The target is a VCBS repeat-containing protein from a Deltaproteobacteria bacterium, and the sequence used here may be just one of its domains.

Target sequence: MRRALILIAALALTLSSCGGNSGLVATHRDRNGRPDQWVRWINSNQYQIAIDTNGDGRPDVIKTVNNHHLVLVERDRDYNGQVDLVQEYSHGVLQREIHDDDLDGKPESIKTFRPDGSLALIERDPTERGTIDIVEYYDASGHLTRRVARK

The site lies mostly on β-strands, where the target presents nonpolar and aromatic side chains (V25, V39, W41, Y47, I49), with the charged K63 and the loop residues N21 and H68 nearby. All structures and outcomes here come from computational prediction, and none is measured experimentally.

The starting design is a 91-residue minibinder: MSLNERFQKAAKEVQFVDYKPKSPEEVASAYKKVFEKYGFPDPELLESYVVKDDDGFLIYVAILKDSNGTKLLFISLDGGKTWNLAYAEKQ

Co-folded model of the target and the binder:
């Protein structure tokens, strides 16, 4: 279940191929001559923006837009070439965050948000064995209301 | 030649056209010879718009439609100064 969501985000990261009826377009925001932003139109309703925020020539942020709405942001926050944060949006509102700070493909935590933007729950894998062992529920004011061990 | 092959070749040749369109309305005429060469007859501007993402990045979009119903999507990432053929699809 969890790996299927990570796999979907990983499929959104392929920027190097311009097969089919689409092409990758790059730009330079600064004067050093290296591209720092790339855009690819995947189909008539979907495009991606890739951004190099630290200037190393590789994108560290990839945004996916469907039907004029942001749906996914993938971040490599420590610039090692691997996504460590995935943010999922619905109708422009953040719905979920998947955190994999150890870069082992097993998320340490998954946060789920309510439509009003408040945190609803956090699923945690504190032993990092690849299973969600703890679910923490929050009320709209941000208070932890319940913690459940799932196994 | 397939749409895929025609698109890829046209997208490359657009980059070598010296005249730069000054507006979305000029895209069809600026690249007329490229369209004729790769079988996109008489495209006309269908719509244009600007996308602004949450970091303020702007993408100018011009969508053309040729007389066979093929849509050609052009974008500019520099405020309309240079344009690239980014996507094509059949009706």
């Amino acid at each position: 279940m969890r790996r299927a969501l990570i796999l979907i985000a990983a499929l959104a990261l392929t920027l190097s191929s311009c097969g089919g009826n689409s092409g990758l377009v790059a730009t330079h925001r600064d004067r050093n001559g290296r591209p720092d932003q790339w855009v690819r139109w995947i189909n008539s309703n979907q495009y991606q923006i890739a951004i190099d925020t630290n200037g190393d020539g590789r994108p560290d942020v990839i945004k996916t837009v469907n039907n004029h709405h942001l749906v996914l942001v993938e971040r490599d926050r420590d610039y090692n070439g691997q996504v460590d944060l995935v943010q999922e949006y619905s109708h422009g509102v953040l719905q979920r965050e998947i955190h994999d700070d150890d870069l082992d493909g097993k998320p340490e935590s998954i946060k789920t948000f309510r439509p009003d933007g408040s945190l609803a729950l956090i699923e945690r894998d504190p032993t990092e064995r690849g299973t969600i062992d703890i679910v923490e529920y929050y009320d709209a004011s941000g208070h932890l209301t319940r913690r459940v061990a799932r196994k | 030649m397939s749409l895929n092959e025609r698109f890829q070749k046209a997208a490359k040749e657009v980059q070598f056209v010296d005249y730069k369109p000054k507006s979305p309305e000029e895209v069809a005429s600026a690249y007329k010879k490229v369209f004729e060469k790769y079988g996109f007859p008489d495209p006309e501007l269908l719509e244009s718009y600007v996308v602004k993402d949450d970091d303020g990045f702007l993408i100018y979009v011009a969508i053309l439609k040729d007389s066979n119903g093929t849509k050609l999507l052009f974008i500019s990432l520099d405020g309309g100064k240079t344009w690239n053929l980014a996507y094509a699809e059949k009706q």

Its four strands meet this surface, with binder I59, V61, L73, I75 and Y87 against the target's W41. The binder's fourth strand forms backbone hydrogen bonds to target N21 and G23, its first helix lies along target G20 to G23, and its D53, D54 and D55 pair with target K63. Each step mutates the binder and is compared with the reference, the best design up to that point.

The first step, L3→V/Y87→L, is expected to hurt badly. In the helix, V3 loses the hold that leucine has on target N21. On the fourth strand, L87 keeps target W41 but gives up the tyrosine's contacts with S22 and N43. The binder shifts, and its D55 loses the salt bridge to target K63. Both side chains shrink, and either could be responsible.

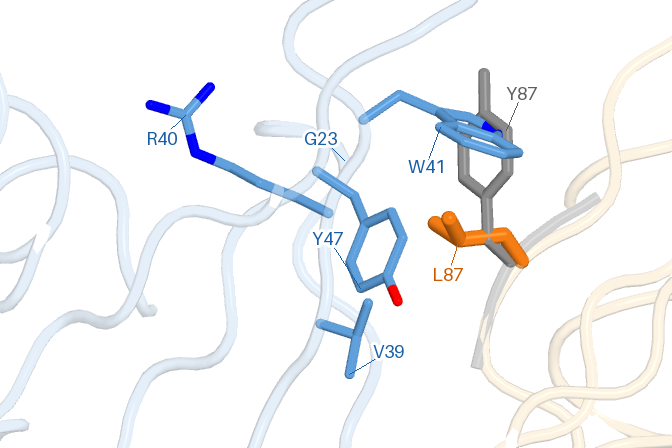
Y87→L near target V39, W41 and Y47, with the old side chain in gray, the new in orange and target residues in blue. Dashes in these pictures mark polar contacts in a single prediction; only those that persist from model to model count as bonds in the text.

L77→A is expected to hurt. From a binder loop, leucine covers target V25, A26, T27 and V39, whereas alanine reaches only T27. The lost nonpolar packing probably outweighs a new contact between binder V51 and target Y47.

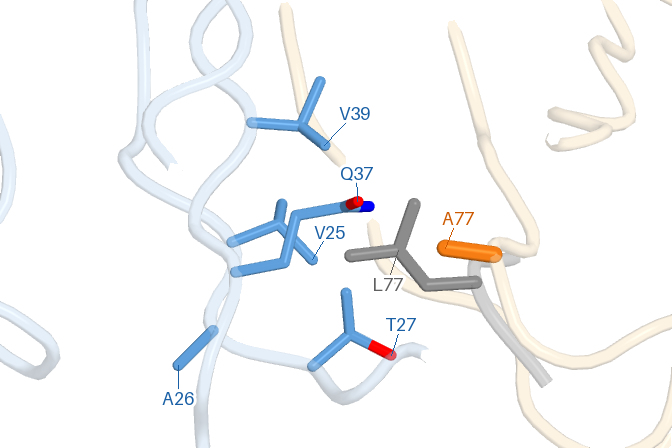
L77→A beside target V25, A26, T27 and V39.

With A86→F, the expected harm is large. The alanine belongs to the fourth strand and makes a backbone hydrogen bond with target G23. With phenylalanine, no reliable binding arrangement emerges, so its contacts cannot be read. A rigid ring may be too bulky where the two backbones approach so closely.

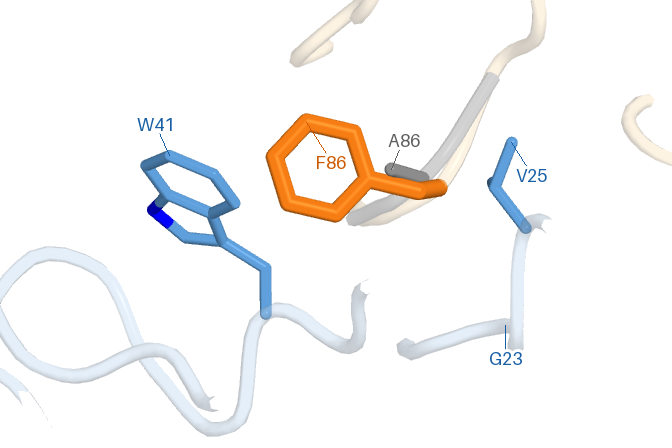
A86→F overlaid near target G23, V25 and W41.

L3→M/E89→R is also expected to hurt. M3 fails to keep the contact with target N21. On the fourth strand, E89 only grazes target S44, and arginine finds no lasting partner. The binder moves: its helix gains contacts with target V25 and A26 but loses others with G20, N21 and S22. The two mutations' effects cannot be separated.

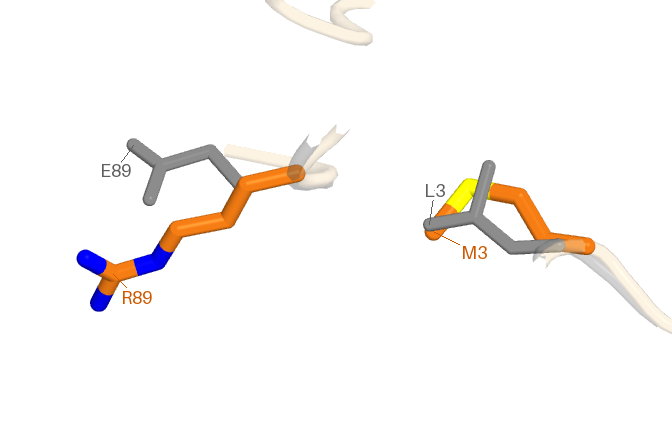
L3→M/E89→R, with no target residue close enough to be drawn.

The pair A86→M/E89→D is expected to hurt the design. Methionine preserves the backbone bond to target G23 and adds packing on G23, L24 and V25, while D89 has no stable contact. Meanwhile, binder F7 and Q8 lose contacts with target G23 and S22, respectively. As with phenylalanine, extra bulk at 86 may be unwelcome, though D89 could share the blame.

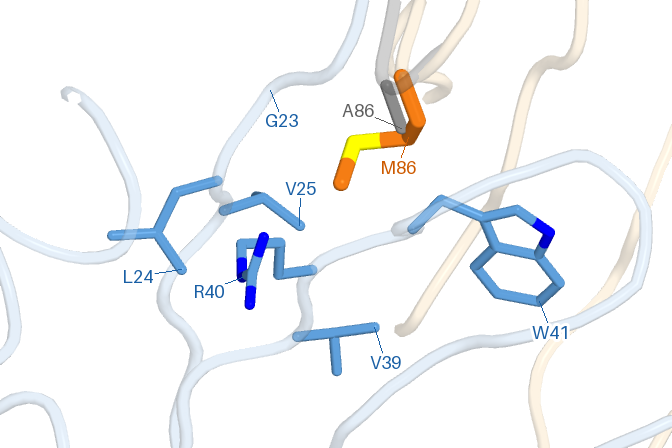
A86→M beside target G23, L24 and V25.

I75→L/A88→G is expected to hurt as well. Isoleucine on the third strand spans target V25, V39 and W41; leucine keeps V39 and meets Y47 instead. G88 loses the alanine's hydrogen bonds to target N21, and the binder docks differently. Isoleucine's β-branched shape suits strands and glycine tends to loosen them, so either change could contribute.

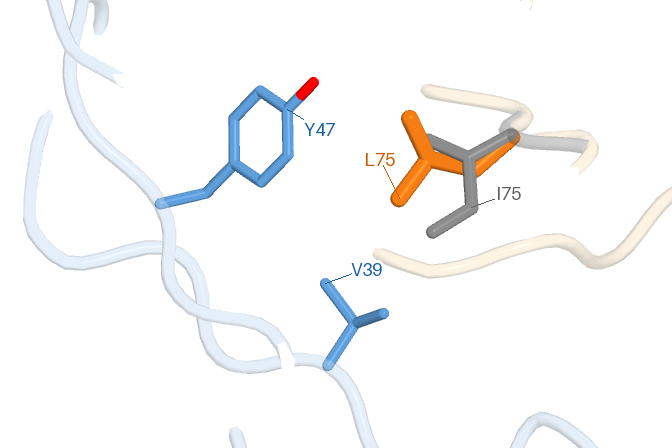
I75→L with target V39 and Y47.

On its own, I75→K is expected to hurt severely. Lysine abandons target V25, V39 and W41 and merely brushes H68. The binder shifts, and its helix loses contacts with target G20 and N21. A new salt bridge between binder D55 and target R75 does not compensate. The likely problem is the cost of burying a charge against a nonpolar patch.

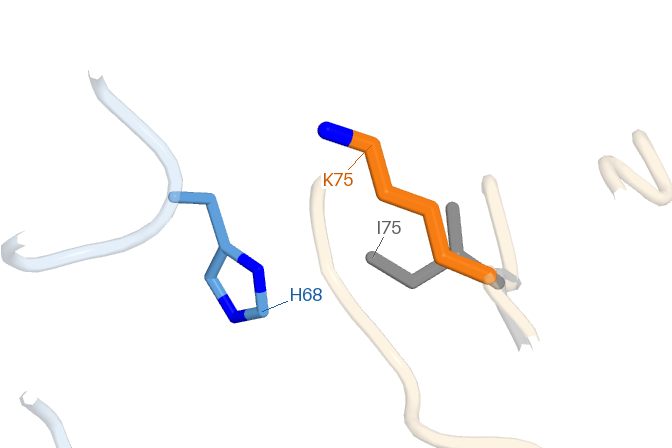
I75→K with target H68.

D55→E/L73→Y is expected to help. In its loop, the longer E55 retains the salt bridge to target K63. On the third strand, Y73 keeps target W41 and extends to S44, and an aromatic ring is a plausible partner for tryptophan. Elsewhere, binder E47 gains a hydrogen bond to target H68, and binder V51 settles against target V65 and H68. Some contacts lapse, including that of binder F57 with target Q37. Neither mutation can be credited alone, and both are carried into the new reference.

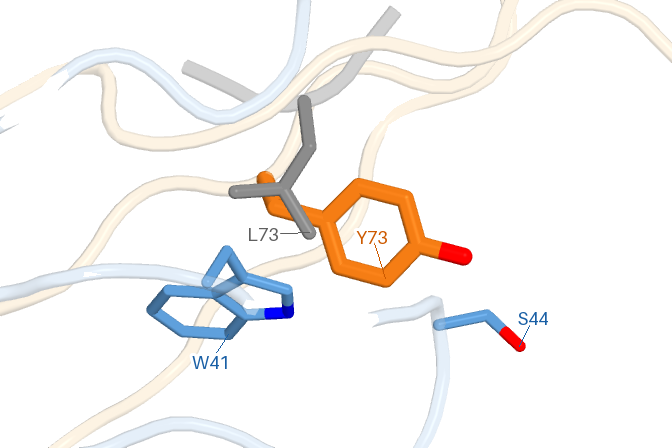
L73→Y beside target W41 and S44.

N4→E is expected to make little difference. This helix position rests against target G20 as either asparagine or glutamate, and the added charge finds no salt bridge.

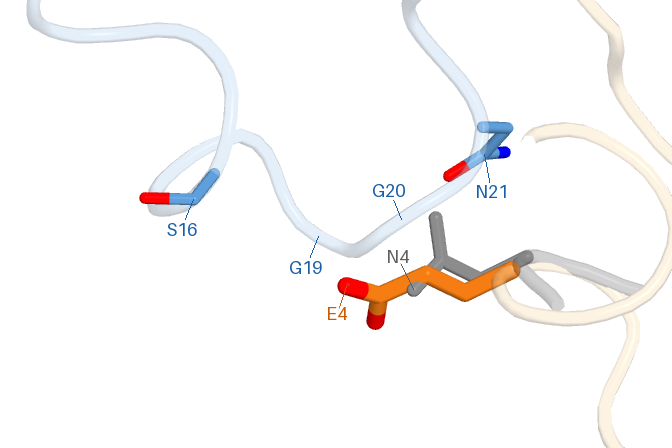
N4→E near target G19, G20 and N21.

N4→Q/Y73→F likewise leaves predicted binding about level. Q4 still touches target G20, and F73 contacts target W41 and S44 just as tyrosine does. The hydroxyl therefore appears dispensable.

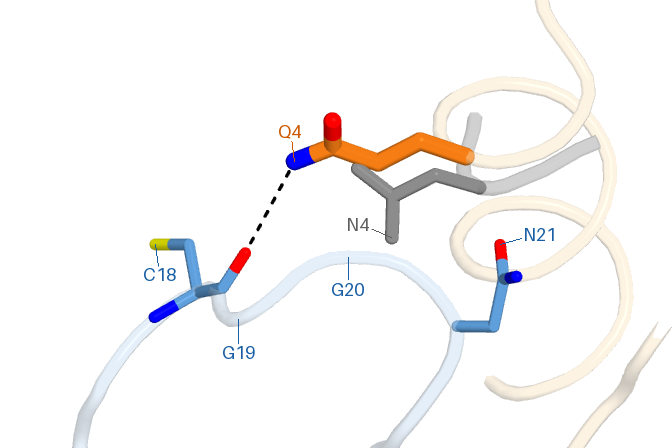
N4→Q near target G19, G20 and N21.

Y73→F/E89→V is expected neither to help nor to hurt. The ring again holds target W41 and S44. V89 trades a glancing contact with target S44 for packing on G20, with no evident net benefit.

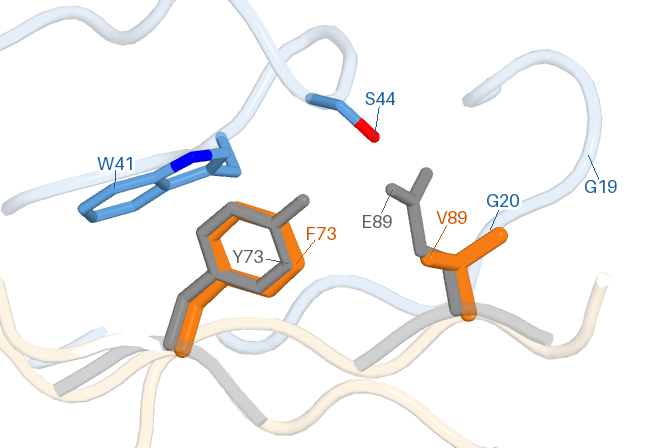
Y73→F/E89→V with target G19, G20, W41 and S44.

F57→K is expected to help. By this stage, the phenylalanine on the second strand has no persistent target contact, and lysine has none either. The changes occur elsewhere: binder Q15 hydrogen-bonds to the backbone of target A26, binder D54 packs against target K63, and binder N84 meets target T27. Binder F7 loses target N21 and G23, and binder I59 loses target Y47. Replacing an idle hydrophobic ring with a soluble side chain may let the binder settle better, but no direct contact explains the gain. K57 joins E55 and Y73 in the reference.

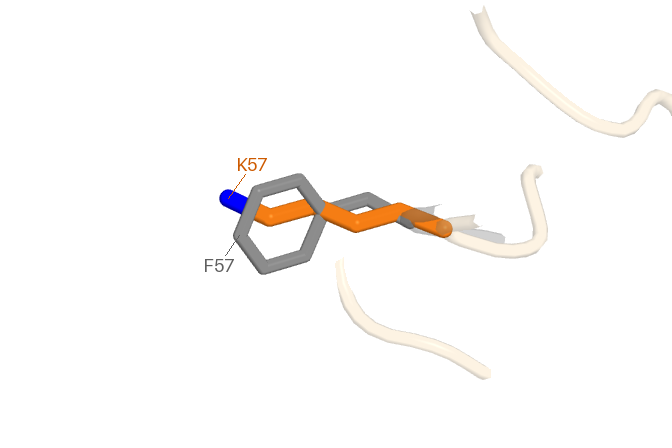
F57→K, with no target residue near enough to be shown.

For E47→N, little change is expected. The glutamate on the binder's first strand hydrogen-bonds to target H68, and the shorter asparagine does not. That bond seems to contribute little.

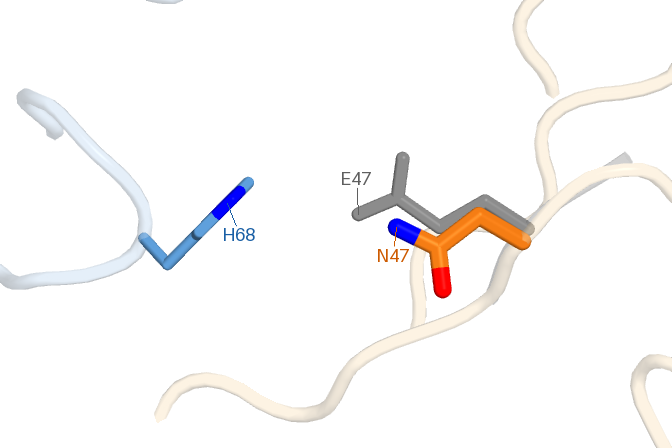
E47→N beside target H68.

E47→K/Y73→F is expected to be roughly neutral too. K47 only skims target H68, while F73 maintains the packing on target W41 and S44. Even a reversal of charge appears tolerable at binder position 47.

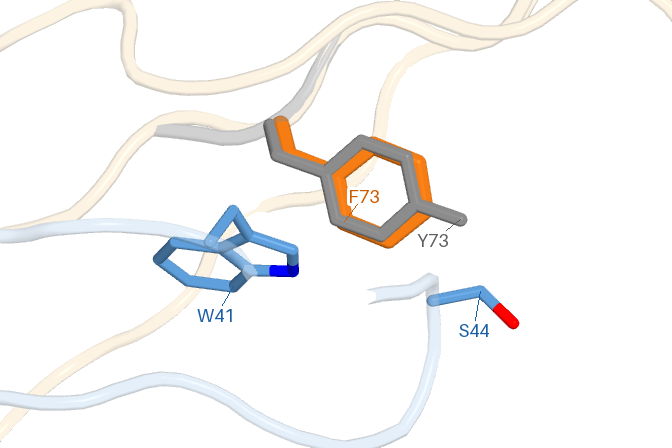
Y73→F beside target W41 and S44.

L77→Y/E89→I is expected to hurt greatly. In the reference, L77 fits against target T27, Q37, V39 and I49, while binder E89 scarcely reaches target S44. The variant yields no dependable complex to inspect. Tyrosine may overfill the leucine's space, a reasonable suspicion since the similar E89→V accompanies no loss, but this step does not isolate it.

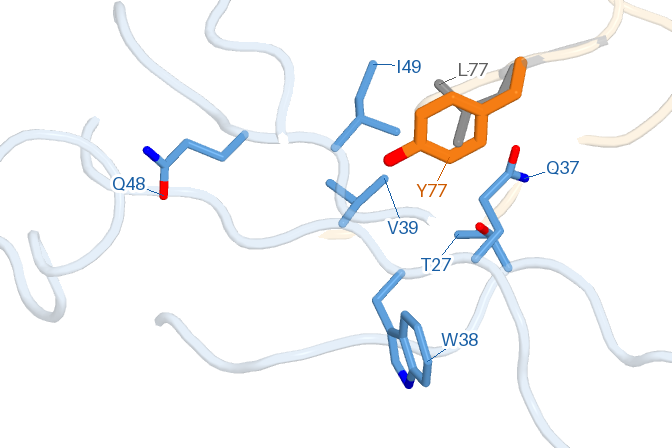
L77→Y overlaid near target T27, Q37, V39 and I49.

The best design overall carries D55→E/F57→K/L73→Y. It has a confidently modelled interface and is predicted to bind far better than the starting design.

Final sequence: MSLNERFQKAAKEVQFVDYKPKSPEEVASAYKKVFEKYGFPDPELLESYVVKDDEGKLIYVAILKDSNGTKLYFISLDGGKTWNLAYAEKQ

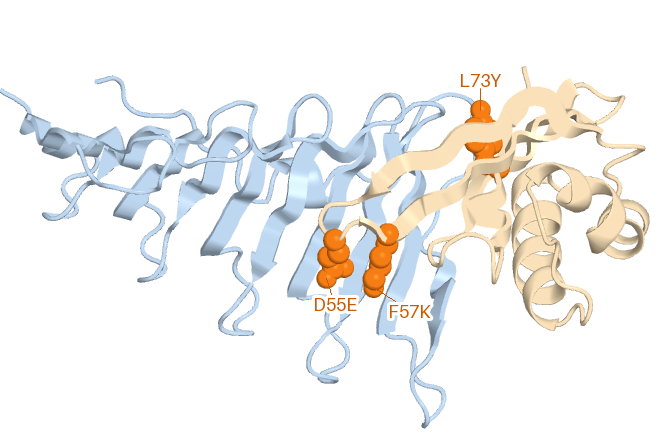
The final complex, with the target in pale blue, the binder in pale orange and side chains that differ from the start as orange spheres.

For this target, the predictions favor a closely fitted nonpolar and aromatic face over its W41, V39, Y47 and I49. On the binder, that means isoleucine at 75, leucine at 77 and an aromatic ring at 73, where tyrosine and phenylalanine appear interchangeable. I59, V61, a small A86 and Y87 complete this face. Beside it, the binder's acidic residues 53 to 55 pair with target K63, and D54 also reaches target R75. Binder Y49 and V51 pack around target H68. These flanking contacts are features of the model whose individual worth is untested.

Binder position 57 fares better as lysine than as phenylalanine, while 4 and 47 accept the polar and charged replacements tried. The predictions most clearly discourage a charge at 75, a bulky ring at 86 and trimming 77 to alanine. With less certainty, because the evidence comes from paired mutations, they also discourage tyrosine at 77, leucine at 75 or 87, methionine at 86, glycine at 88 and replacing L3.